Side-chain swaps in a nanobody against a GNAT family N-acetyltransferase

The target was a GNAT family N-acetyltransferase: MQNIKIIQEKLTAKGIKLVIKEKKKEIGRVYLYFLNNDLHKKPFCYFEDLFVAKNFRRKGVGTRLVRESIKLAKKNKCYKIVATSRHFNETAHVFYKWLGFKNHGLEFRVDLPHA

The starting nanobody, numbered sequentially along its chain, was: QVQLVESGGGLVQAGGSLRLSCAASGSDDDPDLMGWYRQAPGKERELVAAILSNGKTYYADSVKGRFTISRDNAKNTVYLQMNSLKPEDTAVYYCNFQILLGGSYTGPVKSYWGKGTPVTVSS

Here is the predicted structure of the unmutated complex.
Amino acid sequence: MQNIKIIQEKLTAKGIKLVIKEKKKEIGRVYLYFLNNDLHKKPFCYFEDLFVAKNFRRKGVGTRLVRESIKLAKKNKCYKIVATSRHFNETAHVFYKWLGFKNHGLEFRVDLPHA
Amino acid sequence: QVQLVESGGGLVQAGGSLRLSCAASGSDDDPDLMGWYRQAPGKERELVAAILSNGKTYYADSVKGRFTISRDNAKNTVYLQMNSLKPEDTAVYYCNFQILLGGSYTGPVKSYWGKGTPVTVSS
């Protein structure tokens, strides 16, 4: 083969932010992205940037956000929900496992100069 | 400045019990996770049991039904009750306290580890 071309075929995605506020202040949030490709009939949900304010971590805010995320992913016909976490973040690892997530693989990252 | 001190390890016969303790000193921060990990020679460190700030507990499959994690908030201490011990439980046991900085589950953490307490289970 003398010339191999890369052809770009565009895909679309949807995003939802779940947020809990107290007195107009964000005390918890998470972002959900619903992603498709032509290898799967159903989308998957990418779960990102879970945040719970320190004073609300003992009050079940994080659990509510994750359980609602799973419910919403099911409503959107997702076949899986994926979260990532850094190697040293034992708290997130234990929290996700307790909620039924499994360690499925590694995250790899390259930082881009102009980000 | 936080220091974690483990105690309660030692030599025990298979089928026996041990109770590990981990006391924190110098801390007025409430951890998001308190946990017990172990490392046997030639193996990777593994999670044994953890207690989250919401009070829920997690156990590795290999110890479910035999080990119990608990905490005493008044003493800033976490315990691991180990029953029905097996030779495969032989390892150095480490306690871990972790705090999420800034509230983000994707952001930086502050992590404290004890020096470890050896546990040997003879057959």

All structures and changes in binding described here were computational predictions, with nothing measured at the bench.

Trial 1 made the CDR3 swap p.Leu100Phe, and predicted binding was much weaker than for the starting design. The leucine had rested against target Thr91, with its backbone hydrogen-bonded to target Arg57. The variant could not be placed reliably, perhaps because the site had no room for a rigid ring.

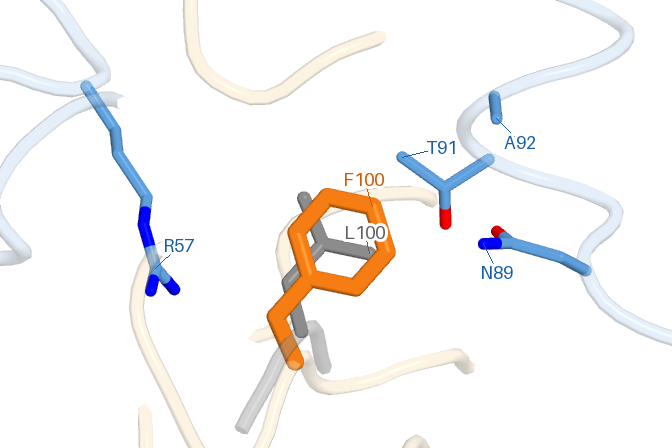
The swap p.Leu100Phe, with the old side chain in gray, the new one in orange, and target residues including Arg57 and Thr91 in blue. Each close-up shows one of several predicted models, with close polar atoms joined by dashes; the text counts only contacts that most of the models share.

Trial 2 combined p.Asn54Asp and p.Lys56Arg in CDR2 with p.Ser104Thr in CDR3 and was predicted to be neutral. Asp54 met target Arg58, Thr104 met target Phe51, and Arg56 kept the lysine's contact with target Trp98 while hydrogen-bonding to Thr63. Repulsion between Arg56 and nearby target Arg67 may have offset these gains. The starting design remained the incumbent.

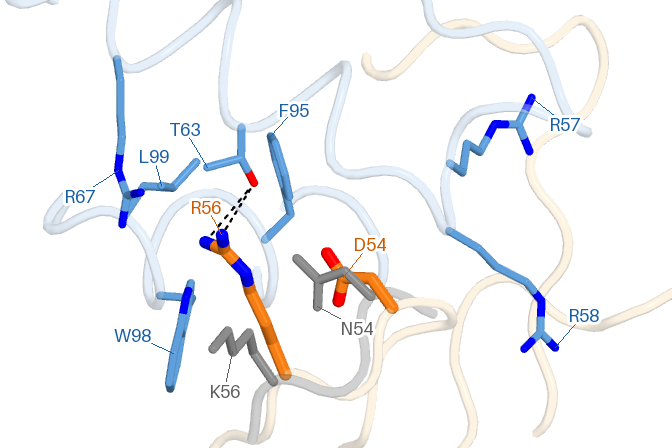
The swaps p.Lys56Arg and p.Asn54Asp with target Arg58, Thr63, Arg67 and Trp98.

In trial 3, p.Gln98Trp in CDR3 was predicted to be strongly deleterious. The glutamine had hydrogen-bonded to the target backbone at Phe88, Glu90 and Thr91, and to the Thr91 side chain. No dependable complex emerged with tryptophan, whose bulky indole probably could not reproduce that network.

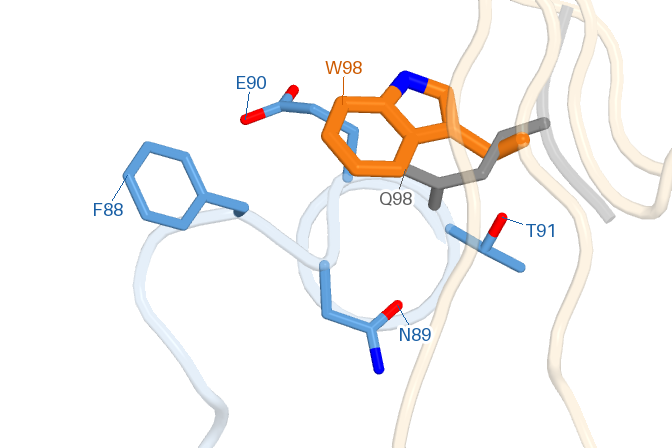
The swap p.Gln98Trp with target Phe88, Asn89, Glu90 and Thr91.

Trial 4 brought p.Gly102Asp, p.Tyr105Phe and p.Thr106Asn into CDR3, and stronger predicted binding made this the incumbent. Phe105 lost the tyrosine's contact with target Val52 but still lay against Leu50, Ala92 and Phe95 and kept its backbone hydrogen bonds. Asn106 bonded to the backbone of target Asp49, where threonine had bonded to the side chain. Asp102, like the glycine, only grazed the target. No single swap could be credited.

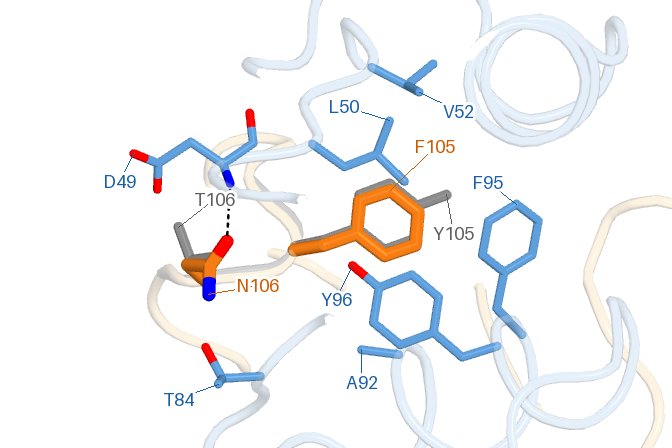
The swaps p.Tyr105Phe and p.Thr106Asn with target Asp49, Leu50, Ala92 and Phe95.

Trial 5, the reversal p.Phe105Tyr, left predicted binding about the same. Contact with target Val52 returned, while binder Asn106 lost its bond to target Asp49. The hydroxyl seemed to matter little, suggesting that the previous gain owed more to the other two swaps. The incumbent kept Phe105.

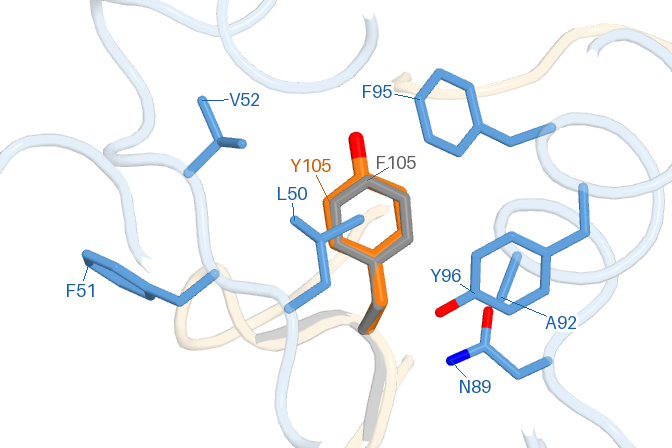
The swap p.Phe105Tyr with target Leu50, Val52, Ala92 and Phe95.

Trial 6 joined p.Phe105Tyr to p.Gly107Ala and p.Val109Ile, and predicted binding was far weaker. Binder Val109 had leaned on target Asn89, which Gly107 just brushed, and the variant's placement was uncertain. Since tyrosine alone was tolerated, the likely cause was added bulk near Asn89, lost glycine flexibility, or both.

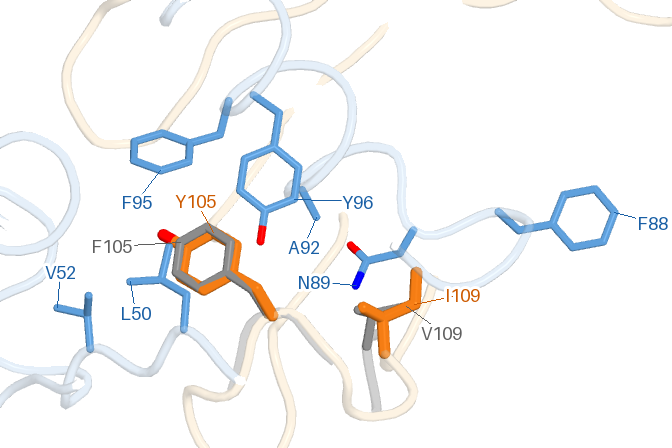
The swaps p.Phe105Tyr and p.Val109Ile with target Leu50, Asn89 and Phe95.

In trial 7, the CDR1 swap p.Leu33Phe was predicted to be deleterious. The leucine had fitted against Glu90, Thr91 and Val94 on a target helix. Phenylalanine gave no trustworthy arrangement, possibly because a flat ring matched that surface less well than a smaller branched chain.

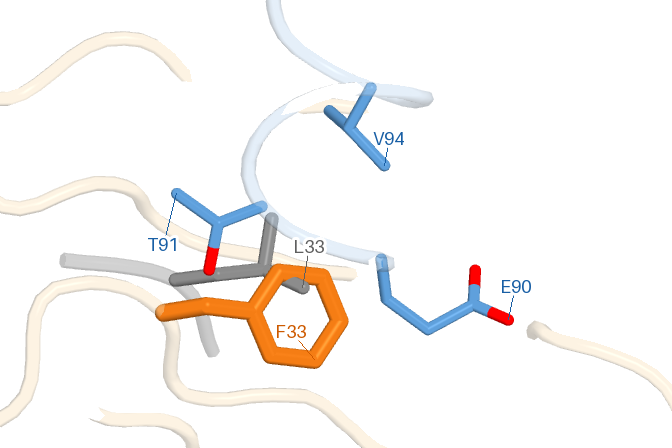
The swap p.Leu33Phe with target Glu90, Thr91 and Val94.

Trial 8 placed p.Ser53Tyr in CDR2, with essentially no change in predicted binding. The serine had scarcely reached the target, whereas tyrosine lay against target Arg57 and Phe95 and bonded through its backbone to Arg58. The contacts did not explain the lack of gain, and the swap was not kept.

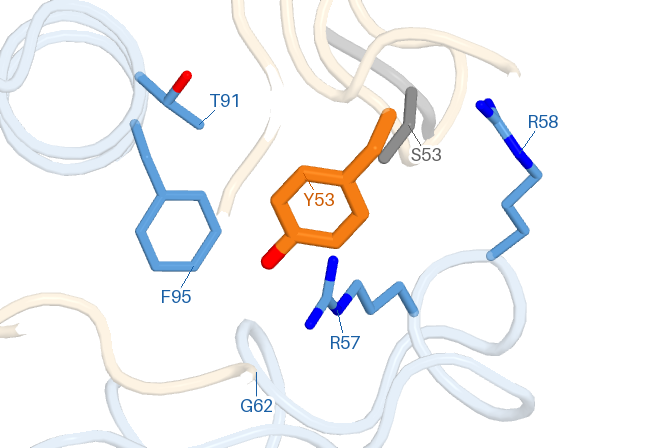
The swap p.Ser53Tyr with target Arg57, Arg58 and Phe95.

Trial 9 paired p.Leu101Ala with p.Gly103Asp in CDR3 and sharply weakened predicted binding. Leu101 had been peripheral, but Gly103 had formed a main-chain hydrogen bond with the backbone of target Val52. The variant had no reliable binding mode. A side chain at 103 may have obstructed that close approach, although neither swap was tested alone.

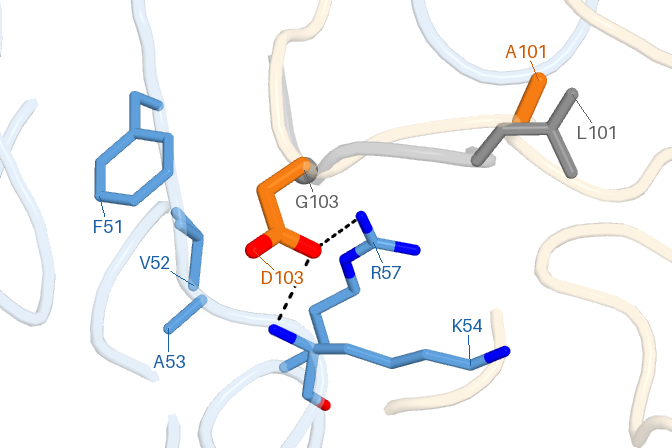
The swaps p.Gly103Asp and p.Leu101Ala with target Phe51, Val52 and Arg57.

Trial 10 spanned the three CDRs with p.Asp30Glu, p.Tyr58Glu and p.Asn106Trp, and predicted binding was weaker. Binder Glu30 preserved a salt bridge to target Arg58, and binder Glu58 added one to target Lys97. Trp106 lay against target Asp49, Thr84 and Ser85 but gave up the hydrogen bond to the Asp49 backbone. That loss was one plausible cause, as was removal of the tyrosine ring.

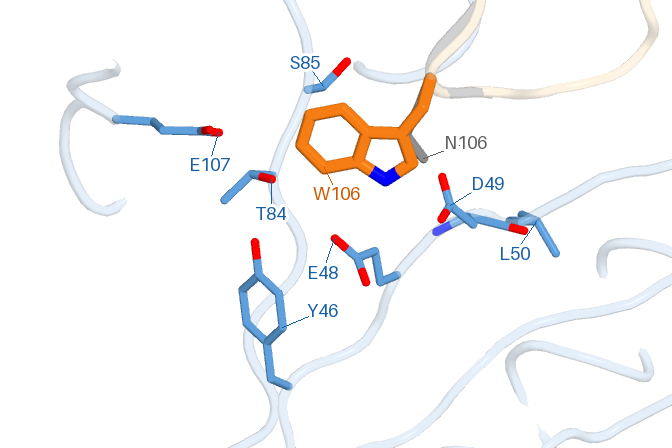
The swap p.Asn106Trp with target Asp49, Thr84 and Ser85.

In trial 11, p.Thr57Met in CDR2 and p.Gln98Tyr in CDR3 were together predicted to be highly deleterious. No convincing complex was obtained. Binder Thr57 had only skimmed target Trp98, so suspicion fell mainly on replacing the hydrogen-bonding glutamine with another aromatic residue.

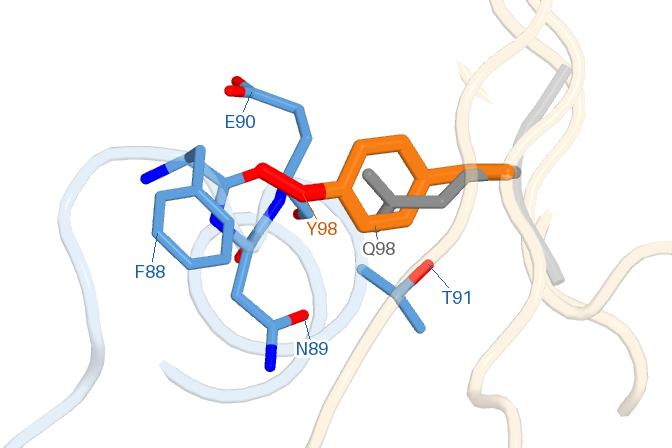
The swap p.Gln98Tyr with target Phe88, Asn89, Glu90 and Thr91.

Trial 12, p.Gln98Glu, was predicted to be neutral and left the incumbent in place. Glutamate lost the bond to target Phe88 but kept those to Glu90 and Thr91, and the backbone of binder Asn106 gained one to target Arg86. Set beside the aromatic swaps, this suggested that the position needed glutamine's shape and an ability to accept hydrogen bonds.

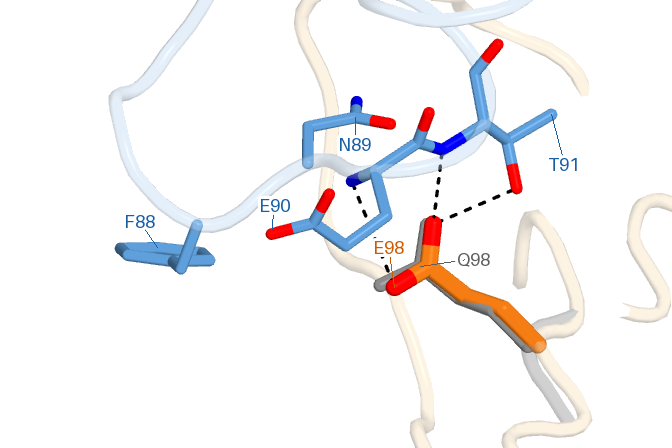
The swap p.Gln98Glu with target Phe88, Asn89, Glu90 and Thr91.

With p.Leu52Tyr in CDR2, trial 13 gave much weaker predicted binding. The leucine had sat against Val94 and Phe95 on the target helix. The tyrosine variant could not be positioned with confidence, and its longer, polar-tipped side chain probably crowded this hydrophobic patch.

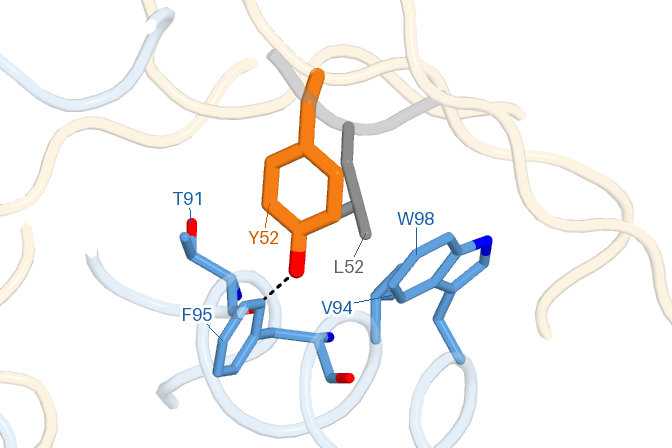
The swap p.Leu52Tyr with target Thr91, Val94, Phe95 and Trp98.

Trial 14 combined p.Asp29Gln in CDR1 with p.Gly103Ala and p.Phe105Tyr, and predicted binding fell steeply. Binder Asp29 had formed a salt bridge with target Lys54, and Gly103 had paired with the target backbone at Val52. The new structure was too uncertain to read. Both trials that replaced Gly103 fared badly, which implicated that swap, but the lost charge could also have contributed.

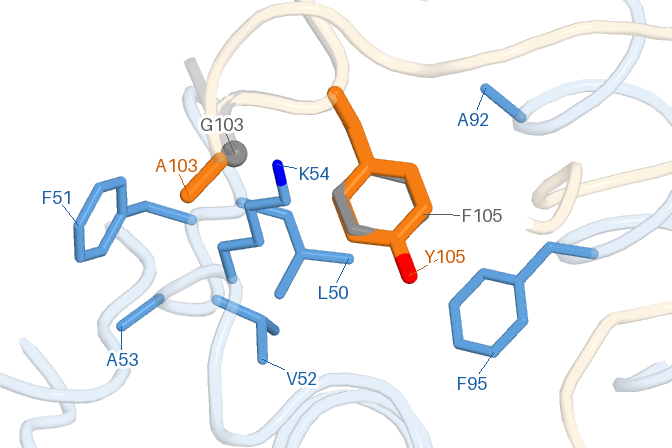
The swaps p.Phe105Tyr and p.Gly103Ala with target Leu50, Phe51, Val52 and Phe95.

In trial 15, p.Lys56Ile in CDR2 was predicted to be beneficial and entered the incumbent. Lysine had rested on target Trp98, while isoleucine engaged both Trp98 and Phe95. A branched hydrocarbon probably suited this aromatic patch better than a flexible, charged chain. Packing also shifted along the target helix: binder Leu47 and Leu52 gained contacts with Glu90 and Thr91 respectively, while Leu33 and Ala50 drew away from Val94.

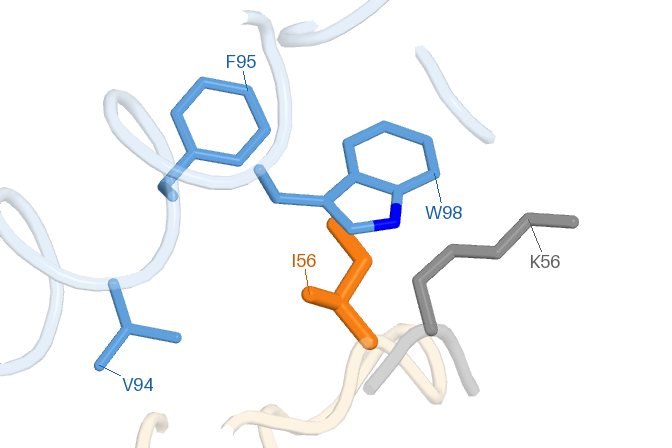
The swap p.Lys56Ile with target Val94, Phe95 and Trp98.

Trial 16 made the swap p.Asn106Gly, which weakened predicted binding. In the incumbent, the asparagine side chain hydrogen-bonded to the target backbone at Asp49 and Thr84. Glycine retained only a main-chain bond to target Arg86, supporting the idea that the amide helped anchor CDR3.

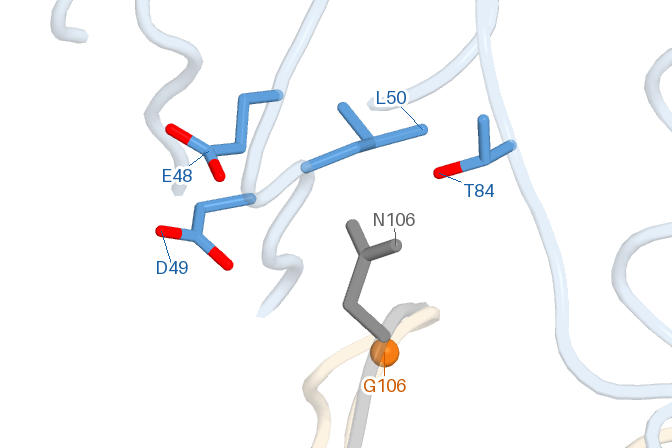
The swap p.Asn106Gly with target Asp49 and Thr84.

Trial 17 paired p.Ser53Ala with p.Ser104Asn, and predicted binding was stronger, so both were kept. Ala53 retained a backbone bond to target Arg58 and now nestled against it, while framework Asn73 gained a hydrogen bond to the same arginine. Asn104 bonded to target Asp49, which serine had hardly reached, although binder Asn106 lost its bond to target Arg86. Either swap, or both, could have supplied the gain.

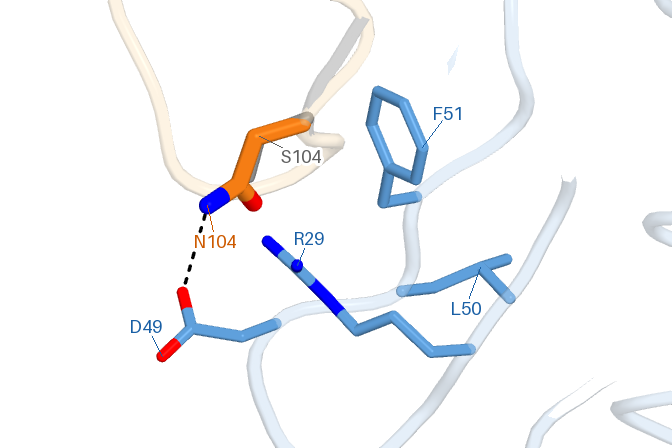
The swap p.Ser104Asn with target Arg29, Asp49, Leu50 and Phe51.

The best design overall carried p.Ser53Ala, p.Lys56Ile, p.Gly102Asp, p.Ser104Asn, p.Tyr105Phe and p.Thr106Asn. Its interface was modelled with confidence, and its predicted binding was far stronger than that of the starting nanobody.

Its sequence was: QVQLVESGGGLVQAGGSLRLSCAASGSDDDPDLMGWYRQAPGKERELVAAILANGITYYADSVKGRFTISRDNAKNTVYLQMNSLKPEDTAVYYCNFQILLDGNFNGPVKSYWGKGTPVTVSS

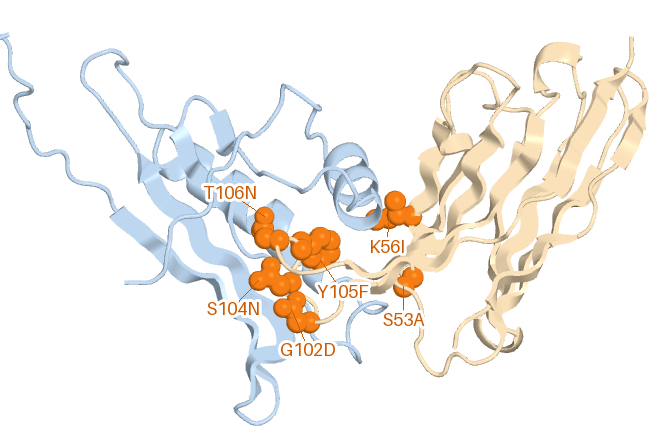
The whole final complex, with the target in pale blue, the binder in pale orange, and side chains that differ from the start as orange spheres.

Against the target helix from Glu90 to Trp98, the predictions favored medium-sized aliphatic side chains on the binder: Leu33, Leu52, Ile56 and Leu100. Binder position 105 accepted either phenylalanine or tyrosine. In CDR3 they also favored glutamine or glutamate at 98 and asparagine at 106 for bonding to the target backbone, and probably glycine at 103. Ala53 and Asn104 were favored as a pair. The binder's Asp29, Asp30 and Asp32 complemented target Lys54, Arg58 and Arg57, although their contributions were never isolated.

The predictions disfavored aromatic replacements at binder positions 33, 52, 98 and 100, and removal of the amide at 106. Combinations that enlarged Gly103, or Gly107 and Val109, also fared badly. Extra contacts alone did not guarantee stronger predicted binding, and the gains came from modest swaps that left the central leucines and Gln98 in place.